The target is a chemoreceptor zinc-binding domain-containing protein from a Rhodospirillaceae bacterium.

Target sequence: MVMKFHELVKAHFAWRNNLLNEIKNGVTEQMILDTHKDDLCAIGHWFHGEGQNLFAGVAEFEAAKIAHAQFHQSVALSLSEDAALAGDEQFDVMLKAFRSLNDKIGHMD

Starting minibinder: SLEIVKEVAAEDKADVKAFGKENKVAKKEVKETQAKIQSILDAAPGADESALEDKEIAIRKAFMNFFRSVVKRNQ

Predicted complex (target, then binder):
Amino acid sequence: MVMKFHELVKAHFAWRNNLLNEIKNGVTEQMILDTHKDDLCAIGHWFHGEGQNLFAGVAEFEAAKIAHAQFHQSVALSLSEDAALAGDEQFDVMLKAFRSLNDKIGHMD
Amino acid sequence: SLEIVKEVAAEDKADVKAFGKENKVAKKEVKETQAKIQSILDAAPGADESALEDKEIAIRKAFMNFFRSVVKRNQ
């Protein structure tokens, strides 16, 4: 299955909004650990599963996978600092990488 | 596509109202956020896909920033 850029964007805004809703009840150590993991969200499952099977070795895929992991790490750090801020700079880097991947995939089919 | 961006704007404006009501956000702030989202939708076009993608991202950021500010205020 090939994910379109719109779906990648929608999923990560939904992920951030859900996390914001969860932190209303307090930040826990388990929440920080889970946020750090780049393989628990739907997009992470794709990068480590079907996406890996289809696009391993494609430069744009590998860059997007790295940027996605770096975004998760940035958000987890901001949570450990008791901030409602969630890696805005790294989020923008990730979205740019997603766009590049989507453009590449569209030309491969 | 423009249809996707219109749907995102409509959904996010409705969510601003619903979330604002749930969290007792001042009606003025709700209306200002909805107006910001509409302004981004109405802004002069790139009709190309990259420009439409940027509009979607800007609209979603406006909603997320509103949501984040409410969450921070309630902590």
């Amino acid at each position: 299955m090939v994910m379109k850029f719109h779906e990648l964007v929608k999923a990560h805004f939904a992920w951030r909004n859900n996390l914001l809703n969860e932190i209303k009840n307090g930040v826990t150590e388990q929440m920080i650990l889970d946020t750090h993991k780049d393989d628990l969200c739907a997009i992470g499952h794709w990068f480590h599963g079907e996406g890996q099977n289809l696009f391993a070795g494609v430069a744009e895929f590998e860059a997007a996978k790295i940027a996605h992991a770096q975004f998760h790490q940035s958000v987890a750090l901001s949570l450990s600092e008791d901030a409602a801020l969630a890696g805005d700079e790294q989020f923008d880097v990730m979205l740019k990488a997603f766009r590049s991947l989507n453009d590449k995939i569209g030309h491969m089919d | 596509s423009l249809e996707i961006v219109k749907e995102v704007a409509a959904e996010d404006k409705a969510d601003v109202k619903a979330f604002g009501k749930e969290n007792k956000v001042a009606k003025k702030e709700v209306k200002e956020t909805q107006a910001k989202i509409q302004s981004i939708l109405d802004a002069a076009p790139g009709a190309d896909e990259s420009a439409l993608e940027d509009k979607e991202i800007a609209i979603r950021k406006a909603f997320m920033n509103f949501f984040r500010s409410v969450v921070k205020r309630n902590q």

However believable they look, all the structures and binding effects here are computed rather than measured.

## Mutant 1

Problem: The starting binder is our first template. What do Ser50Thr and Glu56Ala, in its third helix, do?

Solution: Predicted affinity falls sharply, and the mutant cannot be placed reliably on the target. Ser50 only grazes the target's Arg99, whereas Glu56 rests against its His6 and hydrogen-bonds to it. Alanine cannot make that bond, so it is the likelier culprit.

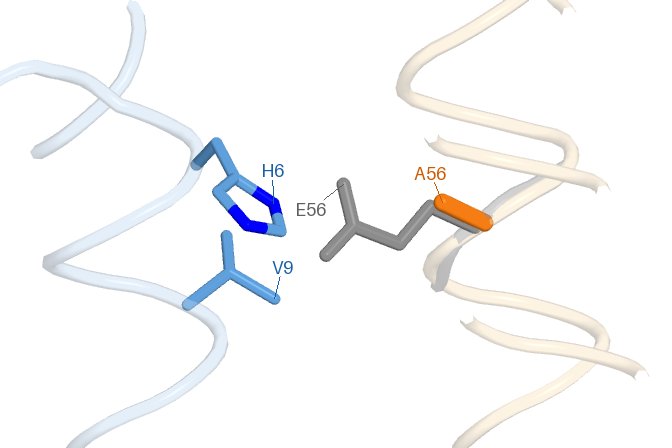
Glu56Ala overlaid on the template's pose, with the old side chain gray, the new one orange, and target His6 and Val9 blue. Each close-up shows one of several predicted models, with close polar atoms joined by dashes; the description keeps to bonds found in a majority of the models.

## Mutant 2

Problem: How does the template respond to Arg60Leu and Met64His, midway along the same helix?

Solution: With a large predicted loss and no dependable pose. Arg60 and Met64 both lie against the target's Phe13, and reach its Lys10 and Arg16 respectively. Shorter, less flexible replacements may cover that aromatic ring poorly.

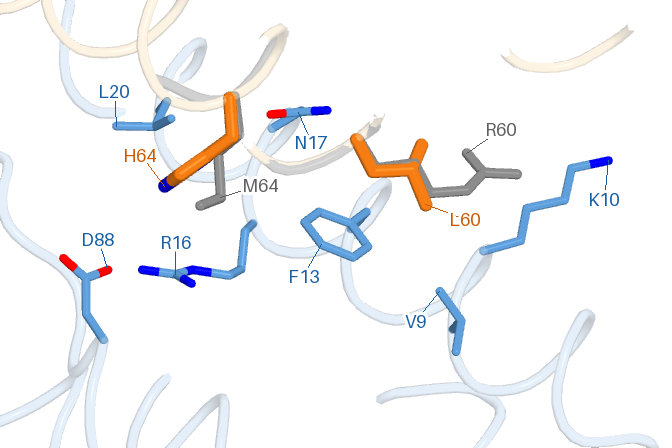
Arg60Leu and Met64His on the template's pose, near target Lys10, Phe13 and Arg16.

## Mutant 3

Problem: What if the third helix takes Ile57Gln and Phe67Leu?

Solution: The modelled interaction gets much weaker, and its geometry becomes uncertain. Ile57 sits among the target's Phe5, Val9 and Leu95, a greasy patch that probably suits a polar amide badly. Leucine also removes the ring that touched target Asn17, Leu20 and Asn21, so the blame cannot be divided.

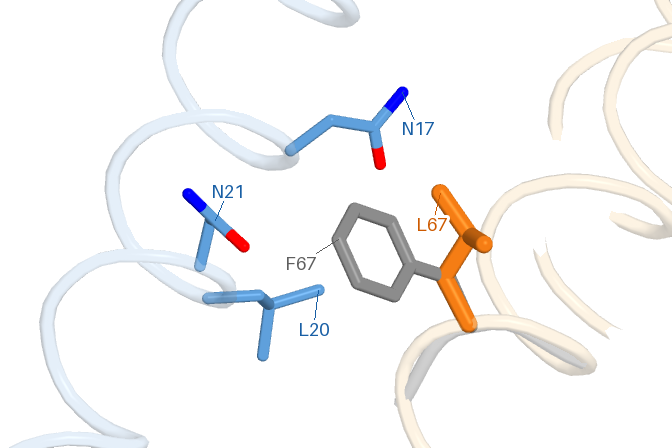
Phe67Leu superimposed on the template, beside target Asn17, Leu20 and Asn21.

## Mutant 4

Problem: Do Ile57Met and Arg68Tyr help or hurt?

Solution: They bring a steep predicted loss, with no convincing placement. Tyrosine cannot keep Arg68's salt bridge to the target's Asp88. Methionine is still hydrophobic, but may fit the target's greasy patch less neatly than branched isoleucine.

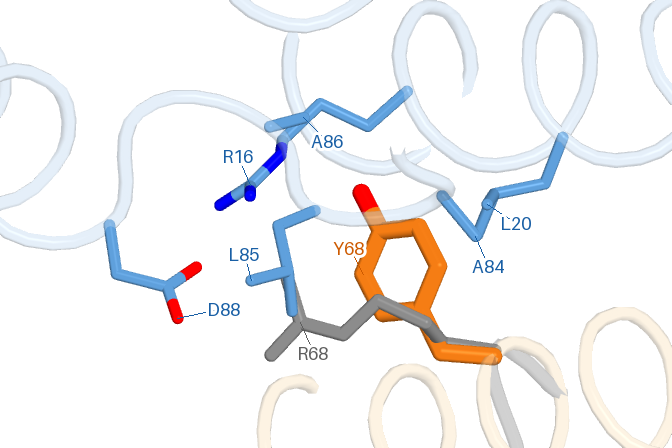
Arg68Tyr on the template's pose, among target Arg16, Leu20, Leu85 and Asp88.

## Mutant 5

Problem: What comes of pairing Ile4Ala, in the first helix, with Phe63Asp, in the third?

Solution: Predicted affinity drops a long way, and the pose is unresolved. In the template, Ile4 leans on target His6 and Phe63 on target Asn17. Both substitutions remove nonpolar surface, and aspartate adds a charge that may be costly to shield from water.

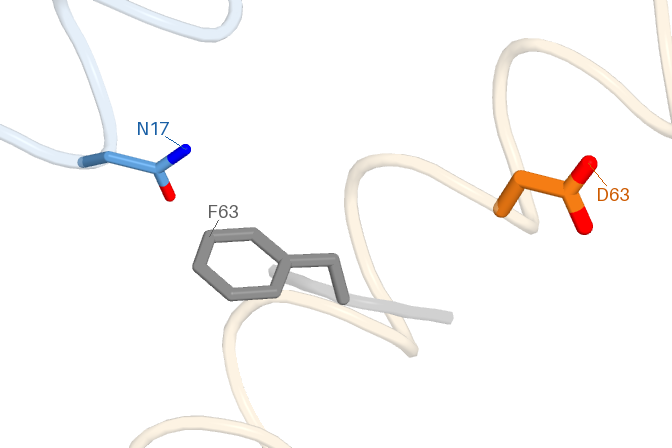
Phe63Asp overlaid on the template, next to target Asn17.

## Mutant 6

Problem: How about Glu53Pro in the third helix, with Gln75Lys at the binder's tail?

Solution: This is a large predicted loss, without a trustworthy pose. Glu53 contacts the target's Phe5 and pairs with its Arg99, while Gln75 merely brushes its Ile23. Proline removes the charge and tends to disrupt helices, making it the stronger suspect.

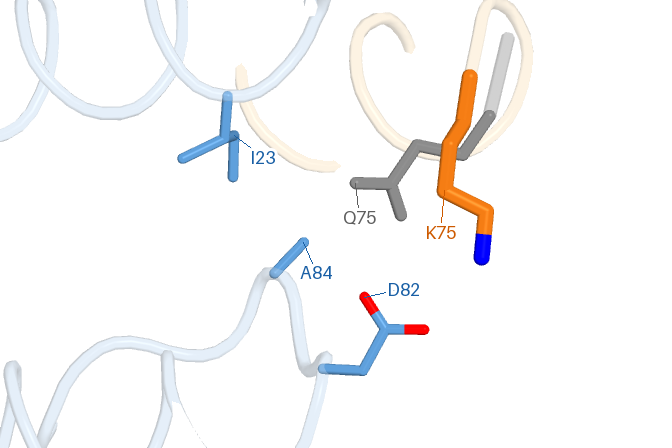
Gln75Lys on the template's pose, near target Ile23, Asp82 and Ala84.

## Mutant 7

Problem: Where do Glu56Ser and Val71Phe take the design?

Solution: To a far weaker modelled interaction, with no settled arrangement. Serine may be too short to reach target His6. Val71 already nestles against target Leu20, Ile23 and Lys24, where a phenyl ring could be crowded.

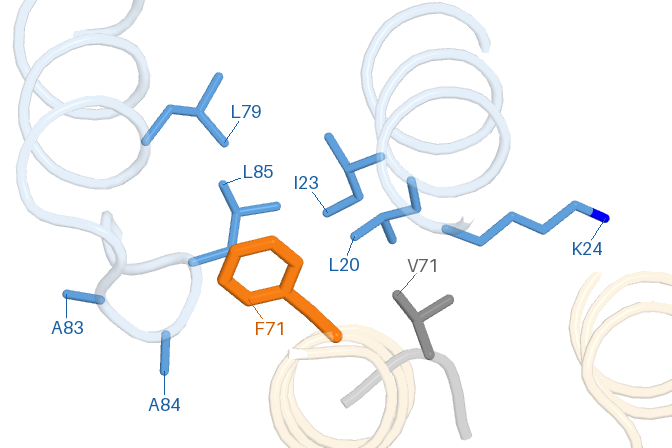
Val71Phe with target Leu20, Ile23, Lys24 and Leu85.

## Mutant 8

Problem: What is the effect of Ser50Glu and Phe67Lys, both in the third helix?

Solution: Predicted affinity rises. Glu50 forms a salt bridge with the target's Arg99, which serine hardly reached. Lys67 keeps contact with target Leu20 and hydrogen-bonds to Asn21 and the backbone of Asn17, as a phenyl ring cannot. Elsewhere, Ile57 gains target Phe13, and Arg68 bonds to the backbone of target Leu85. Either substitution could explain the gain, and both enter the template.

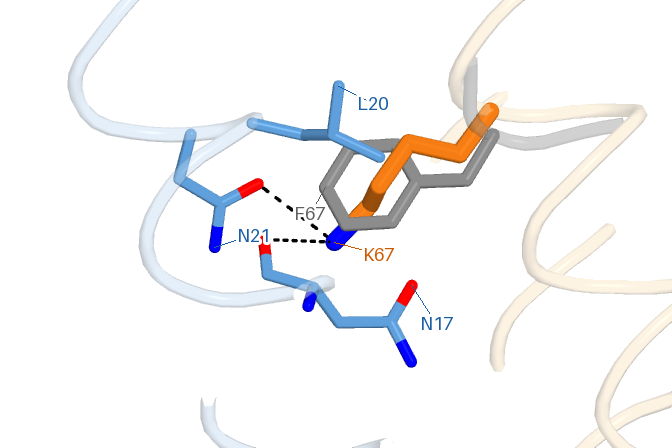
Phe67Lys beside target Asn17, Leu20 and Asn21.

## Mutant 9

Problem: How does the new template take Glu56Arg and Arg68Phe?

Solution: The modelled interaction weakens greatly, leaving no reliable pose. Arginine reverses the charge facing target His6. Phenylalanine cannot reproduce Arg68's salt bridge to target Asp88 or its hydrogen bond to Leu85. This pair alone cannot show which matters more.

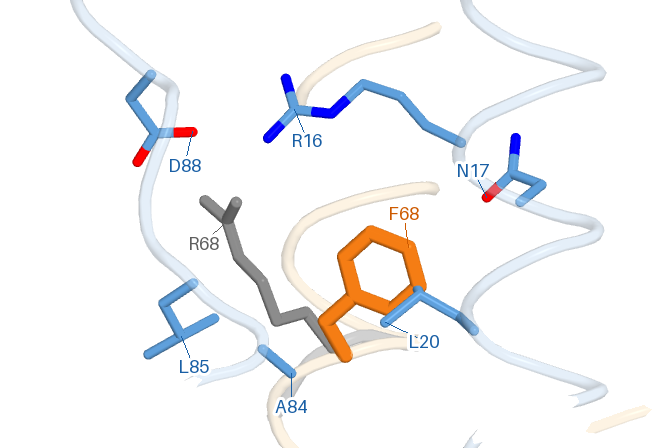
Arg68Phe superimposed on the template, near target Leu20, Leu85 and Asp88.

## Mutant 10

Problem: And if Arg68Phe comes with Ile57Thr?

Solution: Predicted affinity is essentially unchanged, so the template stays. Thr57 only skims the target's hydrophobic patch. Phe68 keeps contact with target Leu20 and Leu85, shedding arginine's polar bonds but also its likely repulsion from target Arg16. Other contacts rearrange, including a new hydrogen bond from Gln75 to the backbone of target Ile23. Gains and losses may cancel, which casts suspicion on Glu56Arg in mutant 9.

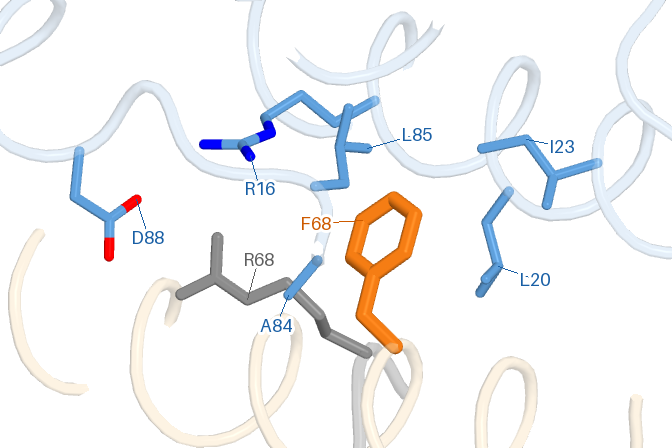
Arg68Phe among target Arg16, Leu20, Leu85 and Asp88.

## Mutant 11

Problem: What follows from Phe19Thr, in the first helix, plus Arg68His?

Solution: A heavy predicted loss, and an uncertain placement. Phe19 lay against the target's Lys24, which little threonine may miss. Histidine, short and mostly neutral, is probably a poor partner for target Asp88.

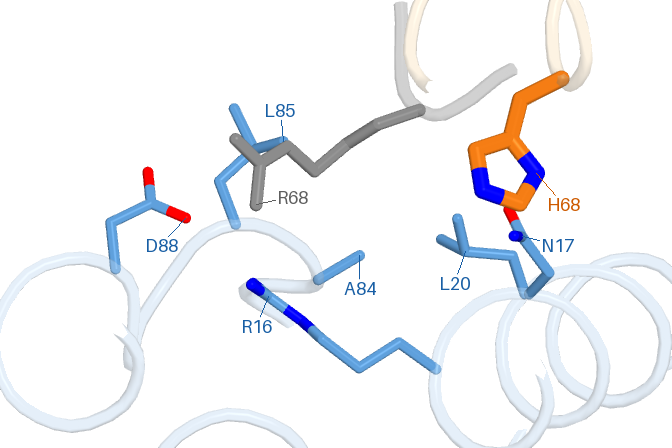
Arg68His on the template's pose, with target Arg16, Leu20, Leu85 and Asp88.

## Mutant 12

Problem: How does Arg68His fare alongside Arg60Met?

Solution: Predicted affinity falls steeply. His68 touches the target's Leu20, Ala84 and Leu85 and keeps the backbone hydrogen bond, but the Asp88 salt bridge is gone. Met60 holds target Phe13 and lets go of Lys10, while Ile57 loses target Val9. Mutant 10 tolerated similar losses, so the contacts do not fully explain this one.

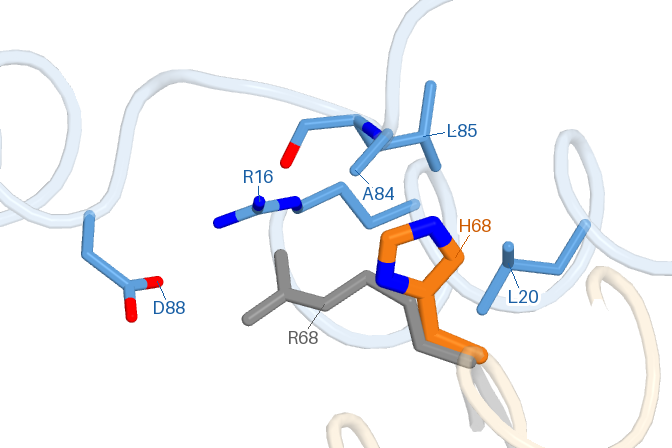
Arg68His beside target Leu20, Ala84, Leu85 and Asp88.

## Mutant 13

Problem: What do Glu50Asp and Glu56Met do, early in the third helix?

Solution: They make the modelled interaction much weaker. Aspartate, one carbon shorter, loses the salt bridge to target Arg99. Met56 lies against target His6 and Val9 without glutamate's hydrogen bond, and Ile57 slips off target Val9 and Phe13. New contacts further along the helix apparently do not compensate.

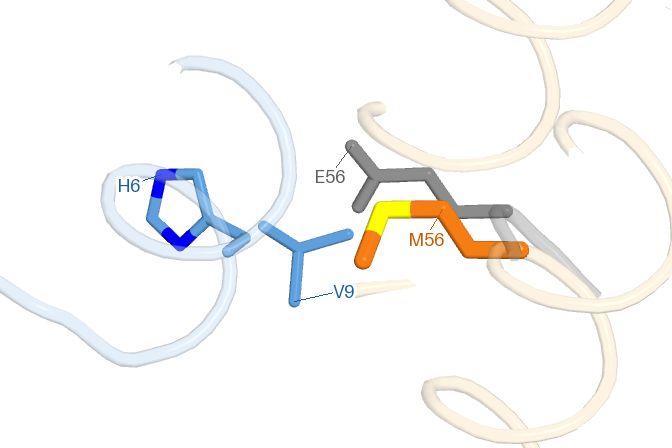
Glu56Met next to target His6 and Val9.

## Mutant 14

Problem: What happens with Lys61Tyr and Met64Phe, in the middle of that helix?

Solution: The modelled interaction gets stronger. Tyr61 trades lysine's salt bridge to target Asp92 for a hydrogen bond, keeps Phe13 and adds Phe91. Phe64 retains methionine's contacts with target Phe13 and Arg16 and extends to Leu20 and Leu85. The broad rings plausibly fill this largely nonpolar surface better. Both are carried forward.

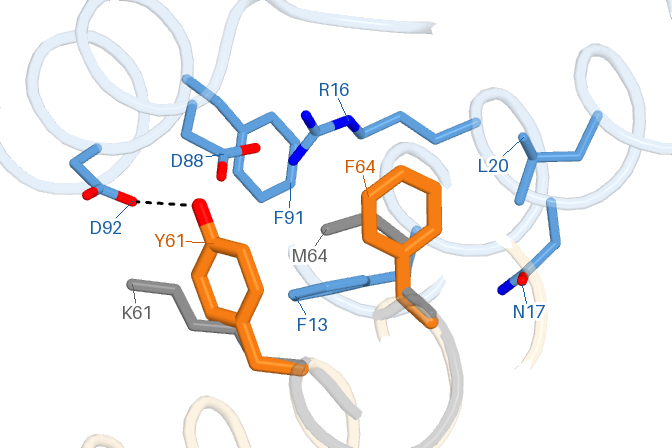
Lys61Tyr and Met64Phe with target Phe13, Arg16, Leu20, Phe91 and Asp92.

## Mutant 15

Problem: Do Glu22Lys, in the first helix, and Phe63His, in the third, help or hurt?

Solution: They give a predicted gain and join the template. The contacts offer little explanation. Position 63 scarcely meets target Asn17 before or after, and Lys22 puts a positive charge near the target's Lys24, which loses its hydrogen bond to binder Asn23. Val71 does gain contact with target Leu20, so the benefit may be indirect.

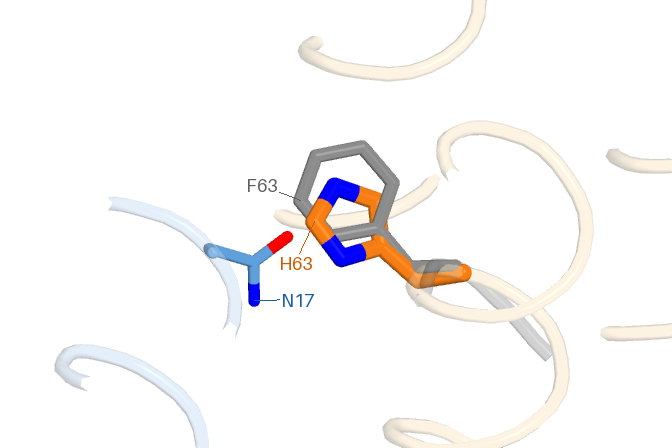
Phe63His near target Asn17.

## Mutant 16

Problem: How does this template respond to Asp54Ser and Glu56Lys?

Solution: Predicted affinity plunges, and no clear pose emerges. Serine gives up Asp54's salt bridge to target Arg99, and lysine replaces the acid that bonded to target His6. This stretch of the binder seems to benefit from negative charge.

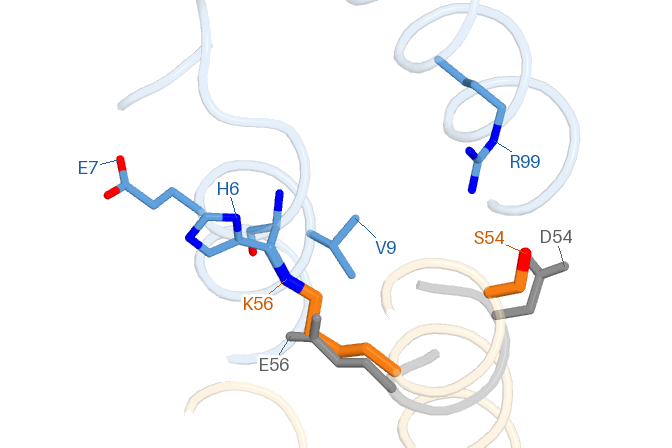
Asp54Ser and Glu56Lys with target His6, Glu7, Val9 and Arg99.

## Mutant 17

Problem: What about Ile4Phe together with Ile57Lys?

Solution: The result is a large predicted loss. Phe4 still rests on target His6. Lys57 finds a salt bridge with target Asp92 and keeps Leu95, but abandons Phe5, Val9 and Phe13. The binder shifts, and Glu56 loses its hydrogen bond to target His6. The new charge pair appears a poor trade for hydrophobic packing.

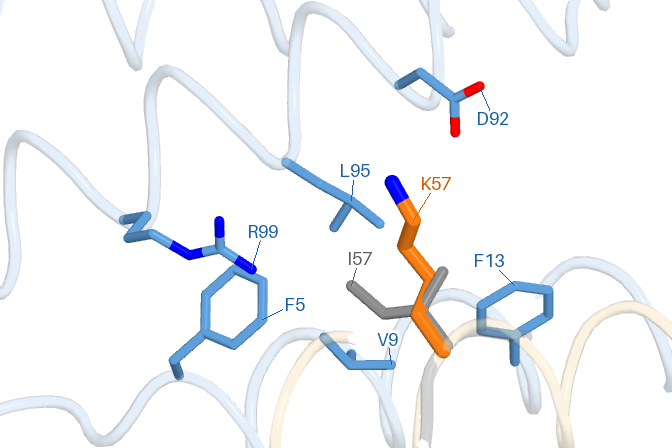
Ile57Lys among target Phe5, Val9, Phe13, Asp92 and Leu95.

## Mutant 18

Problem: Where do Glu56Thr and Phe64Ala lead?

Solution: The modelled interaction becomes far weaker, and the binder's position is left in doubt. Alanine strips away the ring covering target Phe13, Arg16 and Leu20, while threonine probably falls short of target His6.

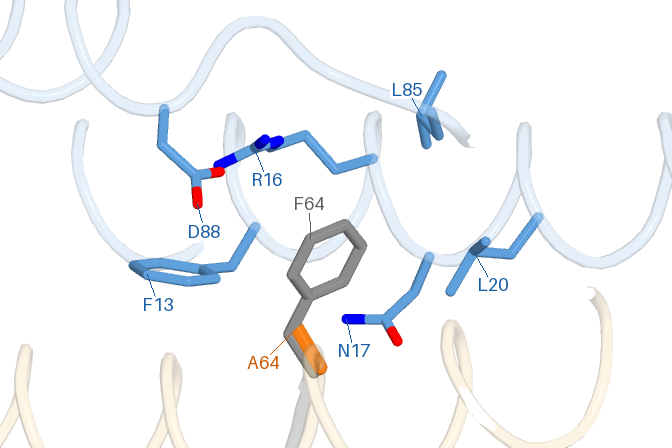
Phe64Ala overlaid on the template, near target Phe13, Arg16 and Leu20.

## What this target wants

The best design is mutant 15, with predicted binding far stronger than at the start. It carries Glu22Lys, Ser50Glu, Lys61Tyr, Phe63His, Met64Phe and Phe67Lys.

Final sequence: SLEIVKEVAAEDKADVKAFGKKNKVAKKEVKETQAKIQSILDAAPGADEEALEDKEIAIRYAHFNFKRSVVKRNQ

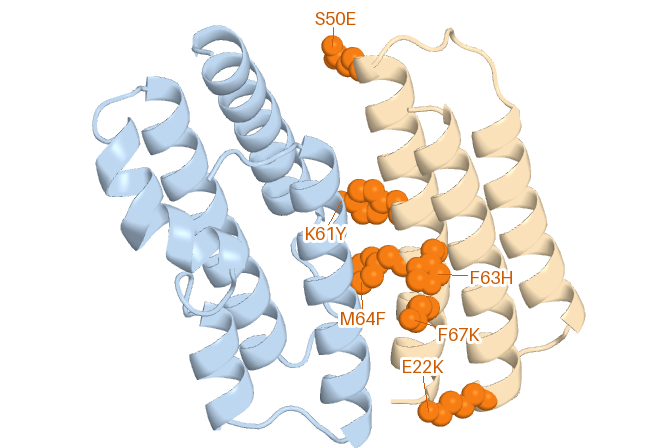
The final complex, with the target pale blue, the binder pale orange, and side chains that differ from the start as orange spheres.

The predictions favor a binder whose third helix carries the interface, with a hydrophobic and aromatic centre. Ile57, Tyr61, Phe64 and the long side chain of Arg60 gather around the target's Phe13. Ile57 also covers target Phe5, Val9 and Leu95, while Tyr61 hydrogen-bonds to target Asp92.

At the start of that helix they favor acids: Glu50, Glu53 and Asp54 pair with target Arg99, and Glu56 bonds to target His6, which Ile4 also touches. Toward the other end, compact Val71 meets target Leu20, Ile23 and Lys24, and Arg68 links to target Leu85 and Asp88, although phenylalanine at 68 is tolerated alongside Thr57. The binder's Lys22, His63 and Lys67 come from improved mutants, but none makes a clearly favorable contact in the final model.

The predictions argue against lysine or glutamine at binder position 57, histidine or alanine at 64, histidine at 68, a bulky ring at 71, and proline at 53. Most consistently, every mutant that replaces Glu56 suffers a large predicted loss. Because the substitutions all come in pairs, each of these preferences is an inference.